The target was a bacterial transposase IS110-like N-terminal domain-containing protein.

Target sequence: MTTRQRSTSSSTDPPVRREVVLGVDTHGEVHVAAVVSLLGKVLGTESFPATAVGYRRLLVWARKLGTVRRAGVEGTGTFGGGLSRYLLAQQIQVFEVNRPL

Starting minibinder sequence: REEKKRRIRERLRKVREAKKKARKIMEAIKKEIEALAAAAPPPPPPPEEEIERLYDIYNPYLIKMVVFELKEARLERELEALQ

Co-folded model of the target and the binder:
Amino acid sequence: MTTRQRSTSSSTDPPVRREVVLGVDTHGEVHVAAVVSLLGKVLGTESFPATAVGYRRLLVWARKLGTVRRAGVEGTGTFGGGLSRYLLAQQIQVFEVNRPL
Amino acid sequence: REEKKRRIRERLRKVREAKKKARKIMEAIKKEIEALAAAAPPPPPPPEEEIERLYDIYNPYLIKMVVFELKEARLERELEALQ
């Protein structure tokens, strides 16, 4: 099943949108994502299934909050691998966030 | 299991330490960015390249903070569920 979409302008305006960062904590079958302004303010937090549909909904949601150029994903070789590949295909720079120590 | 709770508490301590280190670096870089932005003469503004370079250094730490905050919240819920 393929969804090839030419993005239609939704509620986003042409004016400069502020850049935000996306962070995702991967855990089993659910990914919890937060979108944060460059000043450190959390703009939203939401959970999405670890599925192709979930990845698309996550990015659509994040883009409603700002311009997403960079994202952090934990576990890119495990639970976060699918999300990381999806985000890279969407031309988003993915940073692998390793467990501390 | 008490051993599982001990492991979660240890991971929480490490995540919190990592957050503190990242926050210090982020705040130091943010002060530099604000100083450059405040020093810019009205016209023409200074080259955007230096501010962009500082954001390129800053953004990876901000990203770590976001992920570590989510992880901390999850670990706290897991610990509470075991008590």
């Amino acid at each position: 099943m393929t969804t090839r979409q030419r993005s239609t302008s939704s509620s986003t305006d042409p004016p400069v949108r502020r850049e935000v960062v996306l962070g995702v904590d991967t855990h089993g079958e659910v990914h919890v994502a937060a979108v944060v302004s460059l000043l450190g303010k959390v703009l939203g937090t939401e959970s999405f299934p670890a599925t192709a549909v979930g990845y698309r909904r996550l990015l659509v949601w994040a883009r409603k909050l700002g311009t997403v150029r960079r994202a952090g994903v934990e576990g890119t070789g495990t639970f976060g691998g699918g999300l990381s590949r999806y985000l890279l295909a969407q031309q988003i720079q993915v940073f692998e966030v390793n467990r501390p120590l | 299991r008490e051993e599982k709770k001990r492991r979660i508490r240890e991971r929480l301590r490490k995540v919190r330490e990592a957050k503190k280190k990242a926050r210090k670096i982020m705040e130091a870089i943010k002060k530099e960015i604000e100083a450059l932005a405040a020093a810019a003469p009205p016209p023409p503004p200074p080259p955007e390249e230096e501010i962009e370079r500082l954001y390129d250094i800053y953004n990876p730490y901000l990203i770590k903070m976001v992920v570590f905050e989510l992880k901390e919240a999850r670990l706290e819920r897991e610990l509470e569920a075991l008590q």

All structures and effects on binding described here were computed, and none has been tested experimentally.

The first trial, N59T/P60L, raised the predicted affinity. In the binder's second helix, T59 lay against the target's R70 as asparagine had, and L60 took over the proline's contact with the target's F95. Leucine offers an aromatic ring more hydrophobic surface and restores a backbone hydrogen-bond donor to the helix. Either effect may have helped, although the two replacements were not separated. The pair was carried into the baseline, the best design so far.

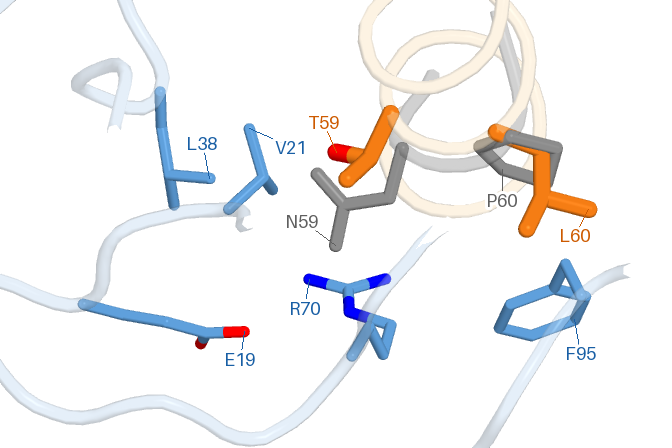
N59T/P60L near target residues V21, L38, R70 and F95, with old side chains in gray, new ones in orange and target residues in blue. Only one of the repeated predictions is pictured each time, with dashes for its possible hydrogen bonds; a bond that most other predictions lack is treated as absent in the text.

The second trial, E10R/K71I, was read as a probable gain in affinity. Position 10, in the binder's first helix, had no lasting contact with the target in either form. In the second helix, K71 had formed a salt bridge with the target's E74 but lay near the like charge of its R99. Isoleucine gave up the bridge and rested against target residues D25, E74 and R99. Relief of repulsion and closer packing may have outweighed the lost ion pair, though E10R could also have contributed. Both were retained.

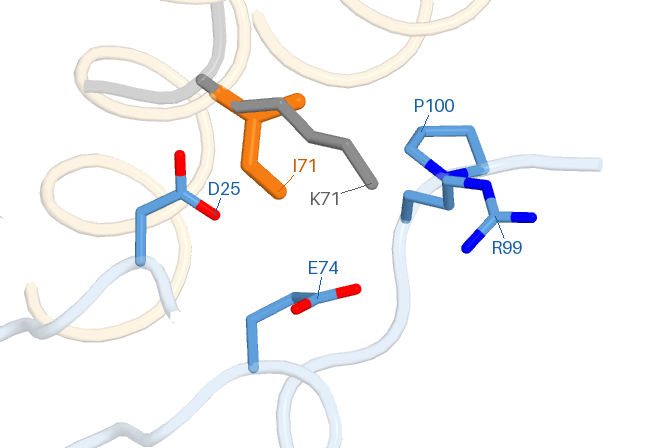
K71I with target residues D25, E74, R99 and P100.

Grafting Y58F/F68Y onto the baseline left its modeled grip on the target about the same. Binder position 58 only grazed the target's L38 with or without its hydroxyl, and Y68 met the target's V97 and P100 just as phenylalanine had. The binder's L62 also reached the target's V36. Both replacements preserved an aromatic ring, which probably explained the similar packing, and neither was adopted.

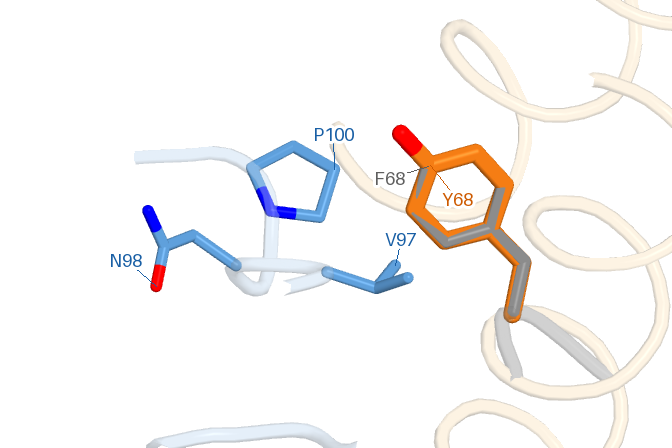
F68Y with target residues V97, N98 and P100.

Predicted affinity for the L70P variant fell sharply. The binder's L70, in the second helix, had spanned two target strands, touching V24 and D25 on one and V32, A33 and A34 on the other. Proline lost V24 and A33. Although the binder's Y58 and V66 found new contacts, its K64 and I71 parted from the target's V97 and R99, respectively, and its R74 lost a hydrogen bond to the target's H27. Proline has a short reach and disrupts helices, so it probably both underfilled the site and disturbed its neighbors. The leucine was kept.

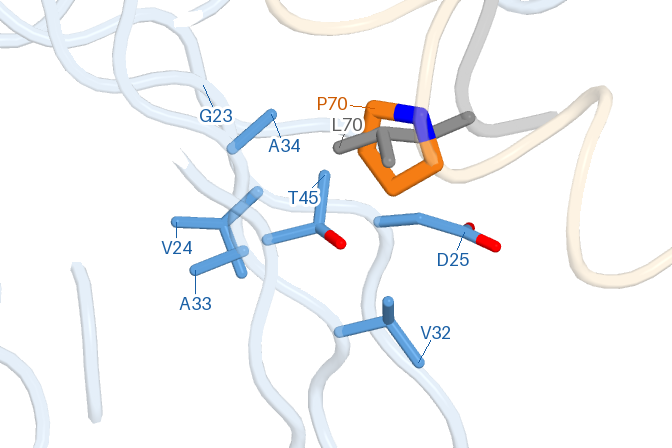
L70P with target residues V24, D25, V32, A33 and A34.

For K5I/P47T, the models indicated a probable gain in affinity. Neither binder position, 5 in the first helix or 47 in the second, held a contact with the target before or after, so the contacts did not explain the result. An effect on the binder's own fold was possible. Both replacements joined the baseline.

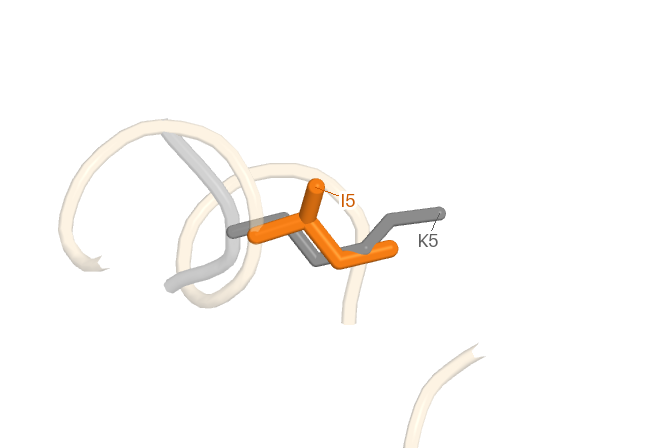
K5I, with no target residue close enough to be drawn.

Adding T59E/L75M loosened the binder's predicted grip. T59 had simply rested against the target's R70. Glutamate formed salt bridges with the target's R4, R69 and R70 and touched L38, but also approached the negatively charged E19. On the same binder helix, M75 brushed the target's R99, where leucine had made no regular contact. Repulsion from E19 or the cost of stripping water from a charged group may have canceled the benefit of the bridges, though M75 could not be excluded as the cause. The pair was discarded.

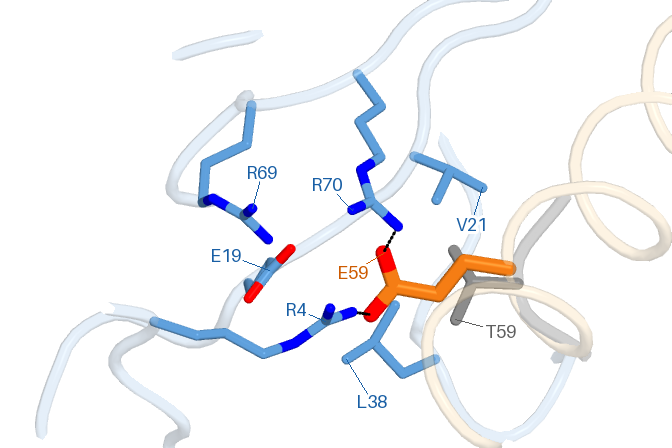
T59E with target residues R4, E19, L38, R69 and R70.

Predicted affinity dropped steeply for the L70V/R74Q variant. Like proline, valine at binder position 70 failed to reach the target's V24 and A33. One helical turn along, the binder's R74 had made a salt bridge with the target's D25 and both hydrogen-bonded to and lain against H27, whereas glutamine scarcely met either. The shortened side chain at 70 was a plausible cause, but the share of each replacement was unknown. Neither was kept.

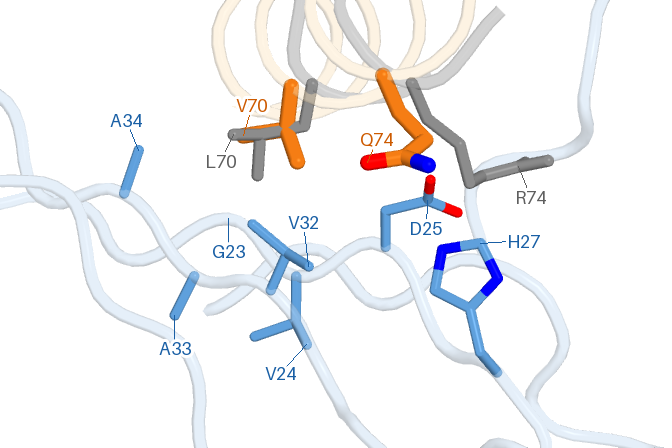
L70V/R74Q with target residues V24, D25, H27, V32, A33 and A34.

The R74H trial was judged a likely gain in affinity. Histidine remained against the target's loop residue H27 but gave up the hydrogen bond to it and the salt bridge with D25, and the binder's V67 lost touch with the target's E74. These losses did not explain an improvement, although a compact, mostly neutral ring may have suited H27 better than a long, flexible cation. The salt bridge thus appeared dispensable, which directed more suspicion toward L70V in the preceding trial. H74 entered the baseline.

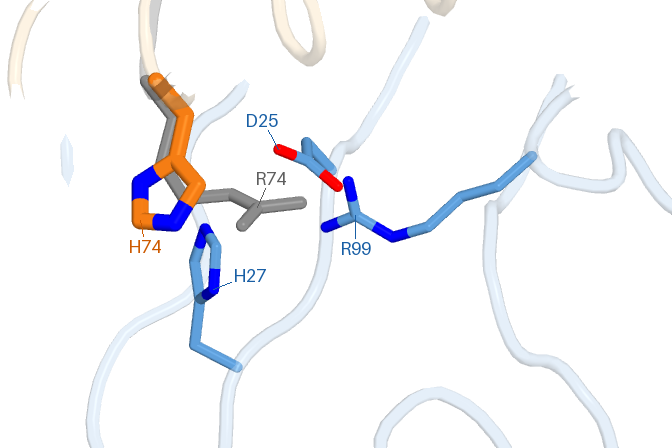
R74H with target residues D25, H27 and R99.

Introducing R11Q/F68Y made no real difference to the modeled hold on the target. Binder position 11, in the first helix, had no persistent target contact as arginine or glutamine. Y68 again reproduced the phenylalanine's contacts with the target's V97 and P100, suggesting that this loop surface used the ring and gained little from a hydroxyl. The baseline was unchanged.

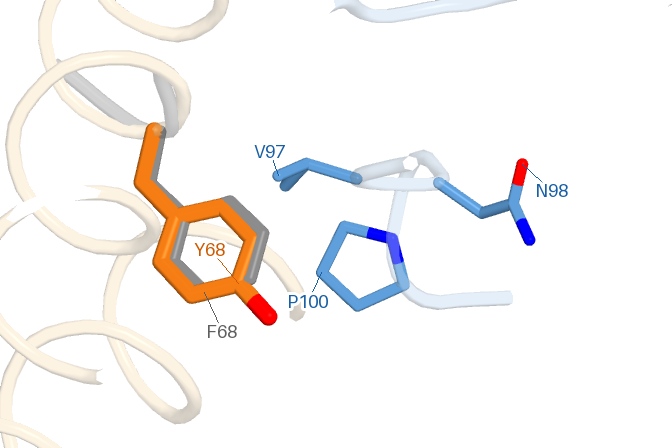
F68Y with target residues V97, N98 and P100.

Predicted affinity for the V15I/L70M variant went down. I15, in the binder's first helix, touched the target's P100 as valine had, but the binder's F68 lost its own contact with that proline. M70 retained all the leucine's partners and added the target's G23. Methionine's flexibility may have made it a poorer fit despite this reach, or the larger I15 may have crowded F68. Both were set aside.

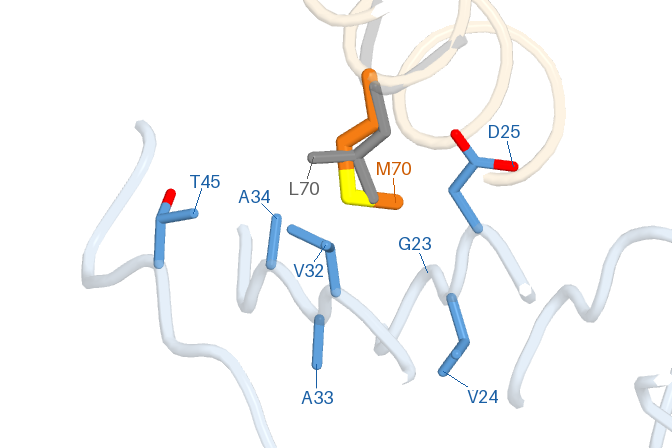
L70M with target residues G23, V24, D25, V32, A33 and A34.

Taken alone, R11Q probably made no real difference to affinity, according to the models. Neither side chain engaged the target consistently, so the binder's charge at this position seemed to matter little. The arginine stayed.

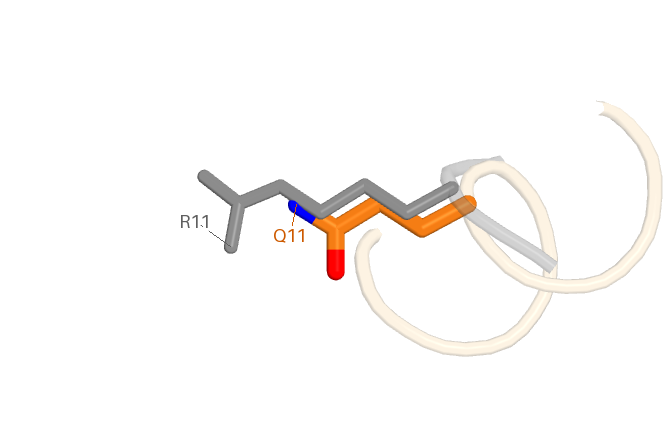
R11Q, with no target residue close enough to be drawn.

Grafting V15L/D56E onto the baseline left its predicted grip essentially unchanged. The binder's L15 still lay against the target's P100, and E56, in the second helix, preserved the aspartate's salt bridge with the target's R70. Elsewhere, the binder's I71 touched the target's E74, while its R11 drew near the like charge of the target's R99. Each replacement lengthened a side chain without altering its chemistry, which both sites appeared to tolerate. Neither was carried forward.

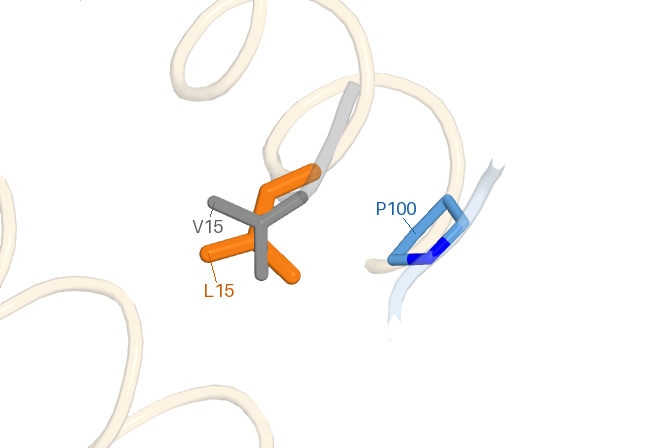
V15L with target residue P100.

Predicted affinity for the A18I/L70M variant was much lower. M70 again added the target's G23 to the leucine's contacts. In the binder's first helix, I18 met the target's P100 as alanine had, but the binder's K14 lost the target's L101. Since the decline exceeded that with V15I/L70M, bulk seemed more costly at position 18 than at 15, perhaps because it pushed the helix away from the target's terminal loop. The pair was rejected.

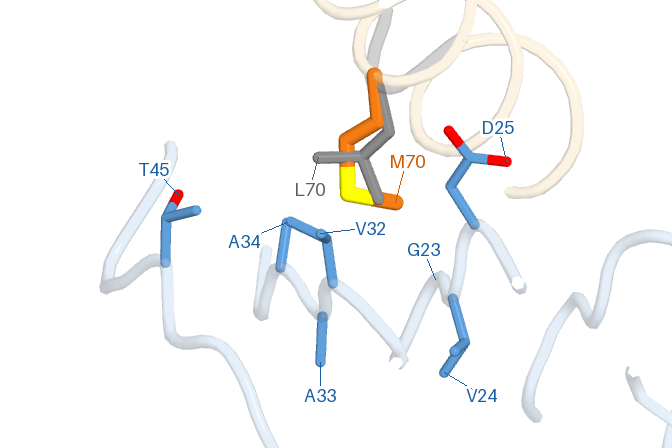
L70M with target residues G23, V24, D25, V32, A33 and A34.

The modeled verdict on Y58F was that affinity probably changed little. Either ring made only glancing contact with the target's L38. The binder's tyrosine had hydrogen-bonded to the L38 backbone in the starting design but did not in the baseline, so removing the hydroxyl presumably cost little. Y58 remained.

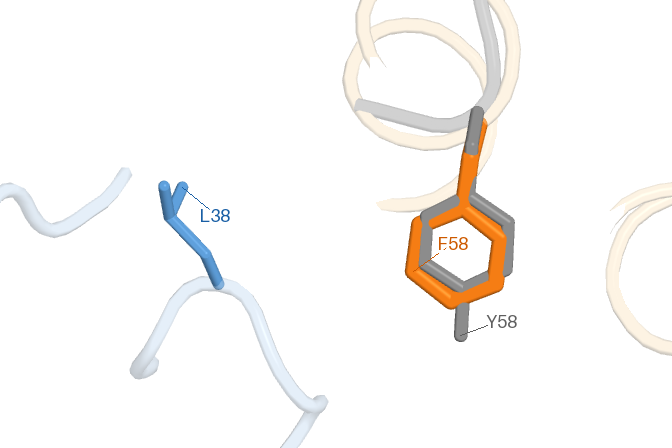
Y58F with target residue L38.

Placing V66W/L70I on the baseline greatly weakened its predicted grip. The binder's V66 had sat against G23, A34 and V36 on the target's strands, one helical turn from L70. The variant could not be placed reliably on the target, so its contacts could not be interpreted. Tryptophan may have been too large for a site that valine fitted closely, but isoleucine could also have been responsible. Neither was retained.

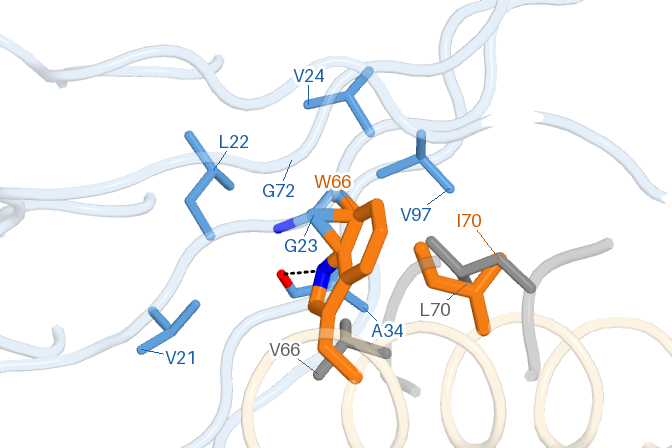
V66W/L70I with target residues V21, G23, V24, A34, G72 and V97.

Predicted affinity for the I63V/L70I variant declined markedly. In the binder's second helix, V63 kept the isoleucine's contacts with the target's V21 and F95 but exchanged R70 for A71 and G72. At binder position 70, isoleucine gained the target's G23 and lost V24. Because it matches leucine in size but branches nearer the backbone, shape may have mattered as well as volume, although the smaller V63 could have shared the cost. The baseline stood.

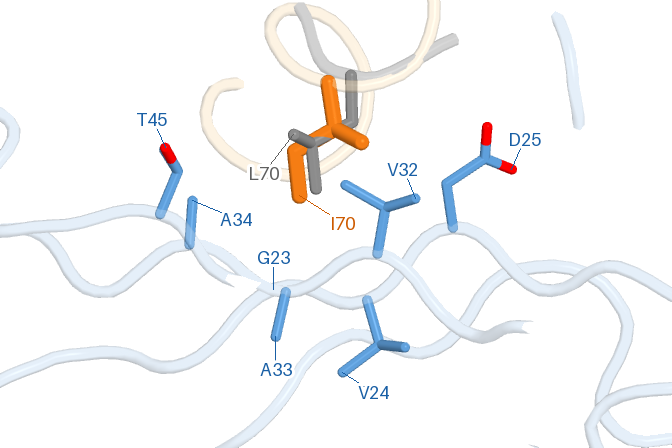
L70I with target residues G23, V24, D25, V32, A33 and A34.

For V66T, the models suggested no real difference in affinity. Threonine preserved the valine's contacts with the target's G23, A34 and V36, and the binder's L62 also reached V36. The two side chains are nearly identical in shape, so this site appeared to accept a hydroxyl within a small, branched outline. The replacement was not adopted.

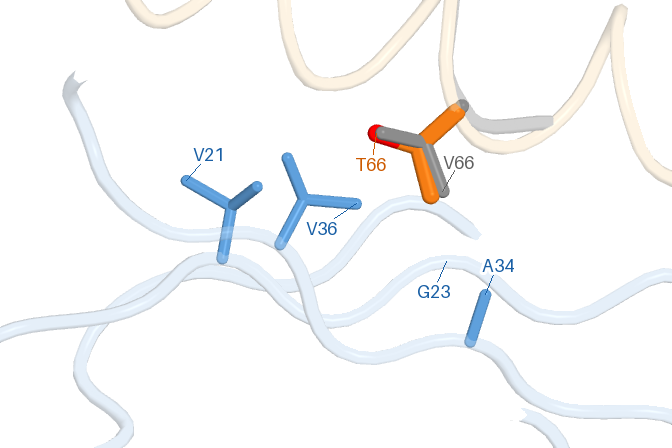
V66T with target residues V21, G23, A34 and V36.

Adding K14L/D56M to the baseline loosened its predicted hold. In the binder's first helix, L14 lay against the target's P100 and L101 just as lysine had. M56, however, lost the salt bridge with the target's R70 and made no lasting contact in its place. Given that D56E had kept the bridge within a neutral trial, loss of the acid was the likelier cause, though it was not tested alone. Both were discarded.

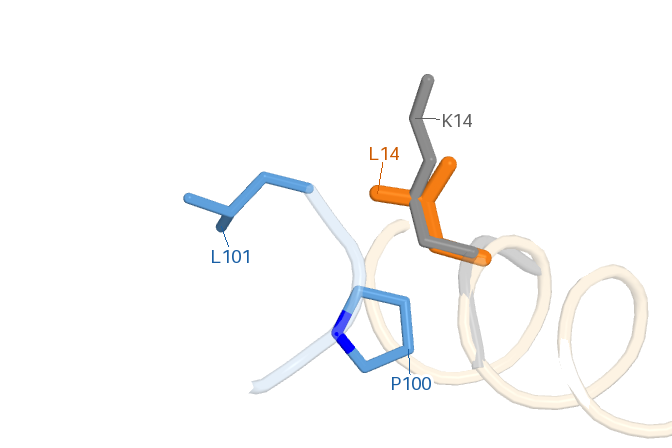
K14L with target residues P100 and L101.

The best design overall therefore carried K5I/E10R/P47T/N59T/P60L/K71I/R74H. Its predicted binding was far better than that of the starting design, and its interface was modeled with confidence.

Final sequence: REEKIRRIRRRLRKVREAKKKARKIMEAIKKEIEALAAAAPPPPPPTEEEIERLYDIYTLYLIKMVVFELIEAHLERELEALQ

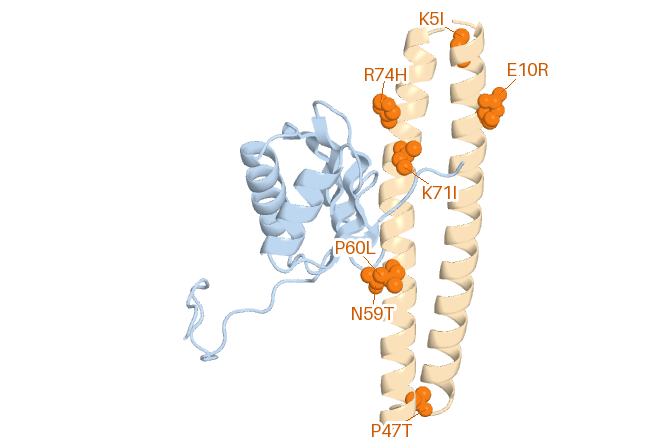
The whole final complex, with the target in pale blue, the binder in pale orange and side chains that differ from the start as orange spheres.

The predictions favored a binder that laid the hydrophobic face of a helix across the target's strands, with L60 against F95, L62 and I63 around V21, and V67 over G23, G72 and V97. Binder position 66 suited a small, branched side chain, either valine or threonine. Leucine was preferred at binder position 70: every variant bearing proline, valine, methionine or isoleucine there fared worse, although only proline was tried alone.

Around this core, the models favored an acid at binder position 56 to pair with the target's R70, an uncharged threonine at 59, isoleucine at 71 beside the target's R99, and histidine at 74 against its H27. The target's terminal loop was best met by either aromatic ring at binder position 68, together with K14, a modest aliphatic residue at 15 and alanine at 18. The changes to avoid, on these predictions, were replacement of L70 and, less certainly, added bulk at 18 or 66 and loss of the acid at 56. Extra salt bridges were no guarantee of better predicted binding, since two of the improvements came with the loss of one.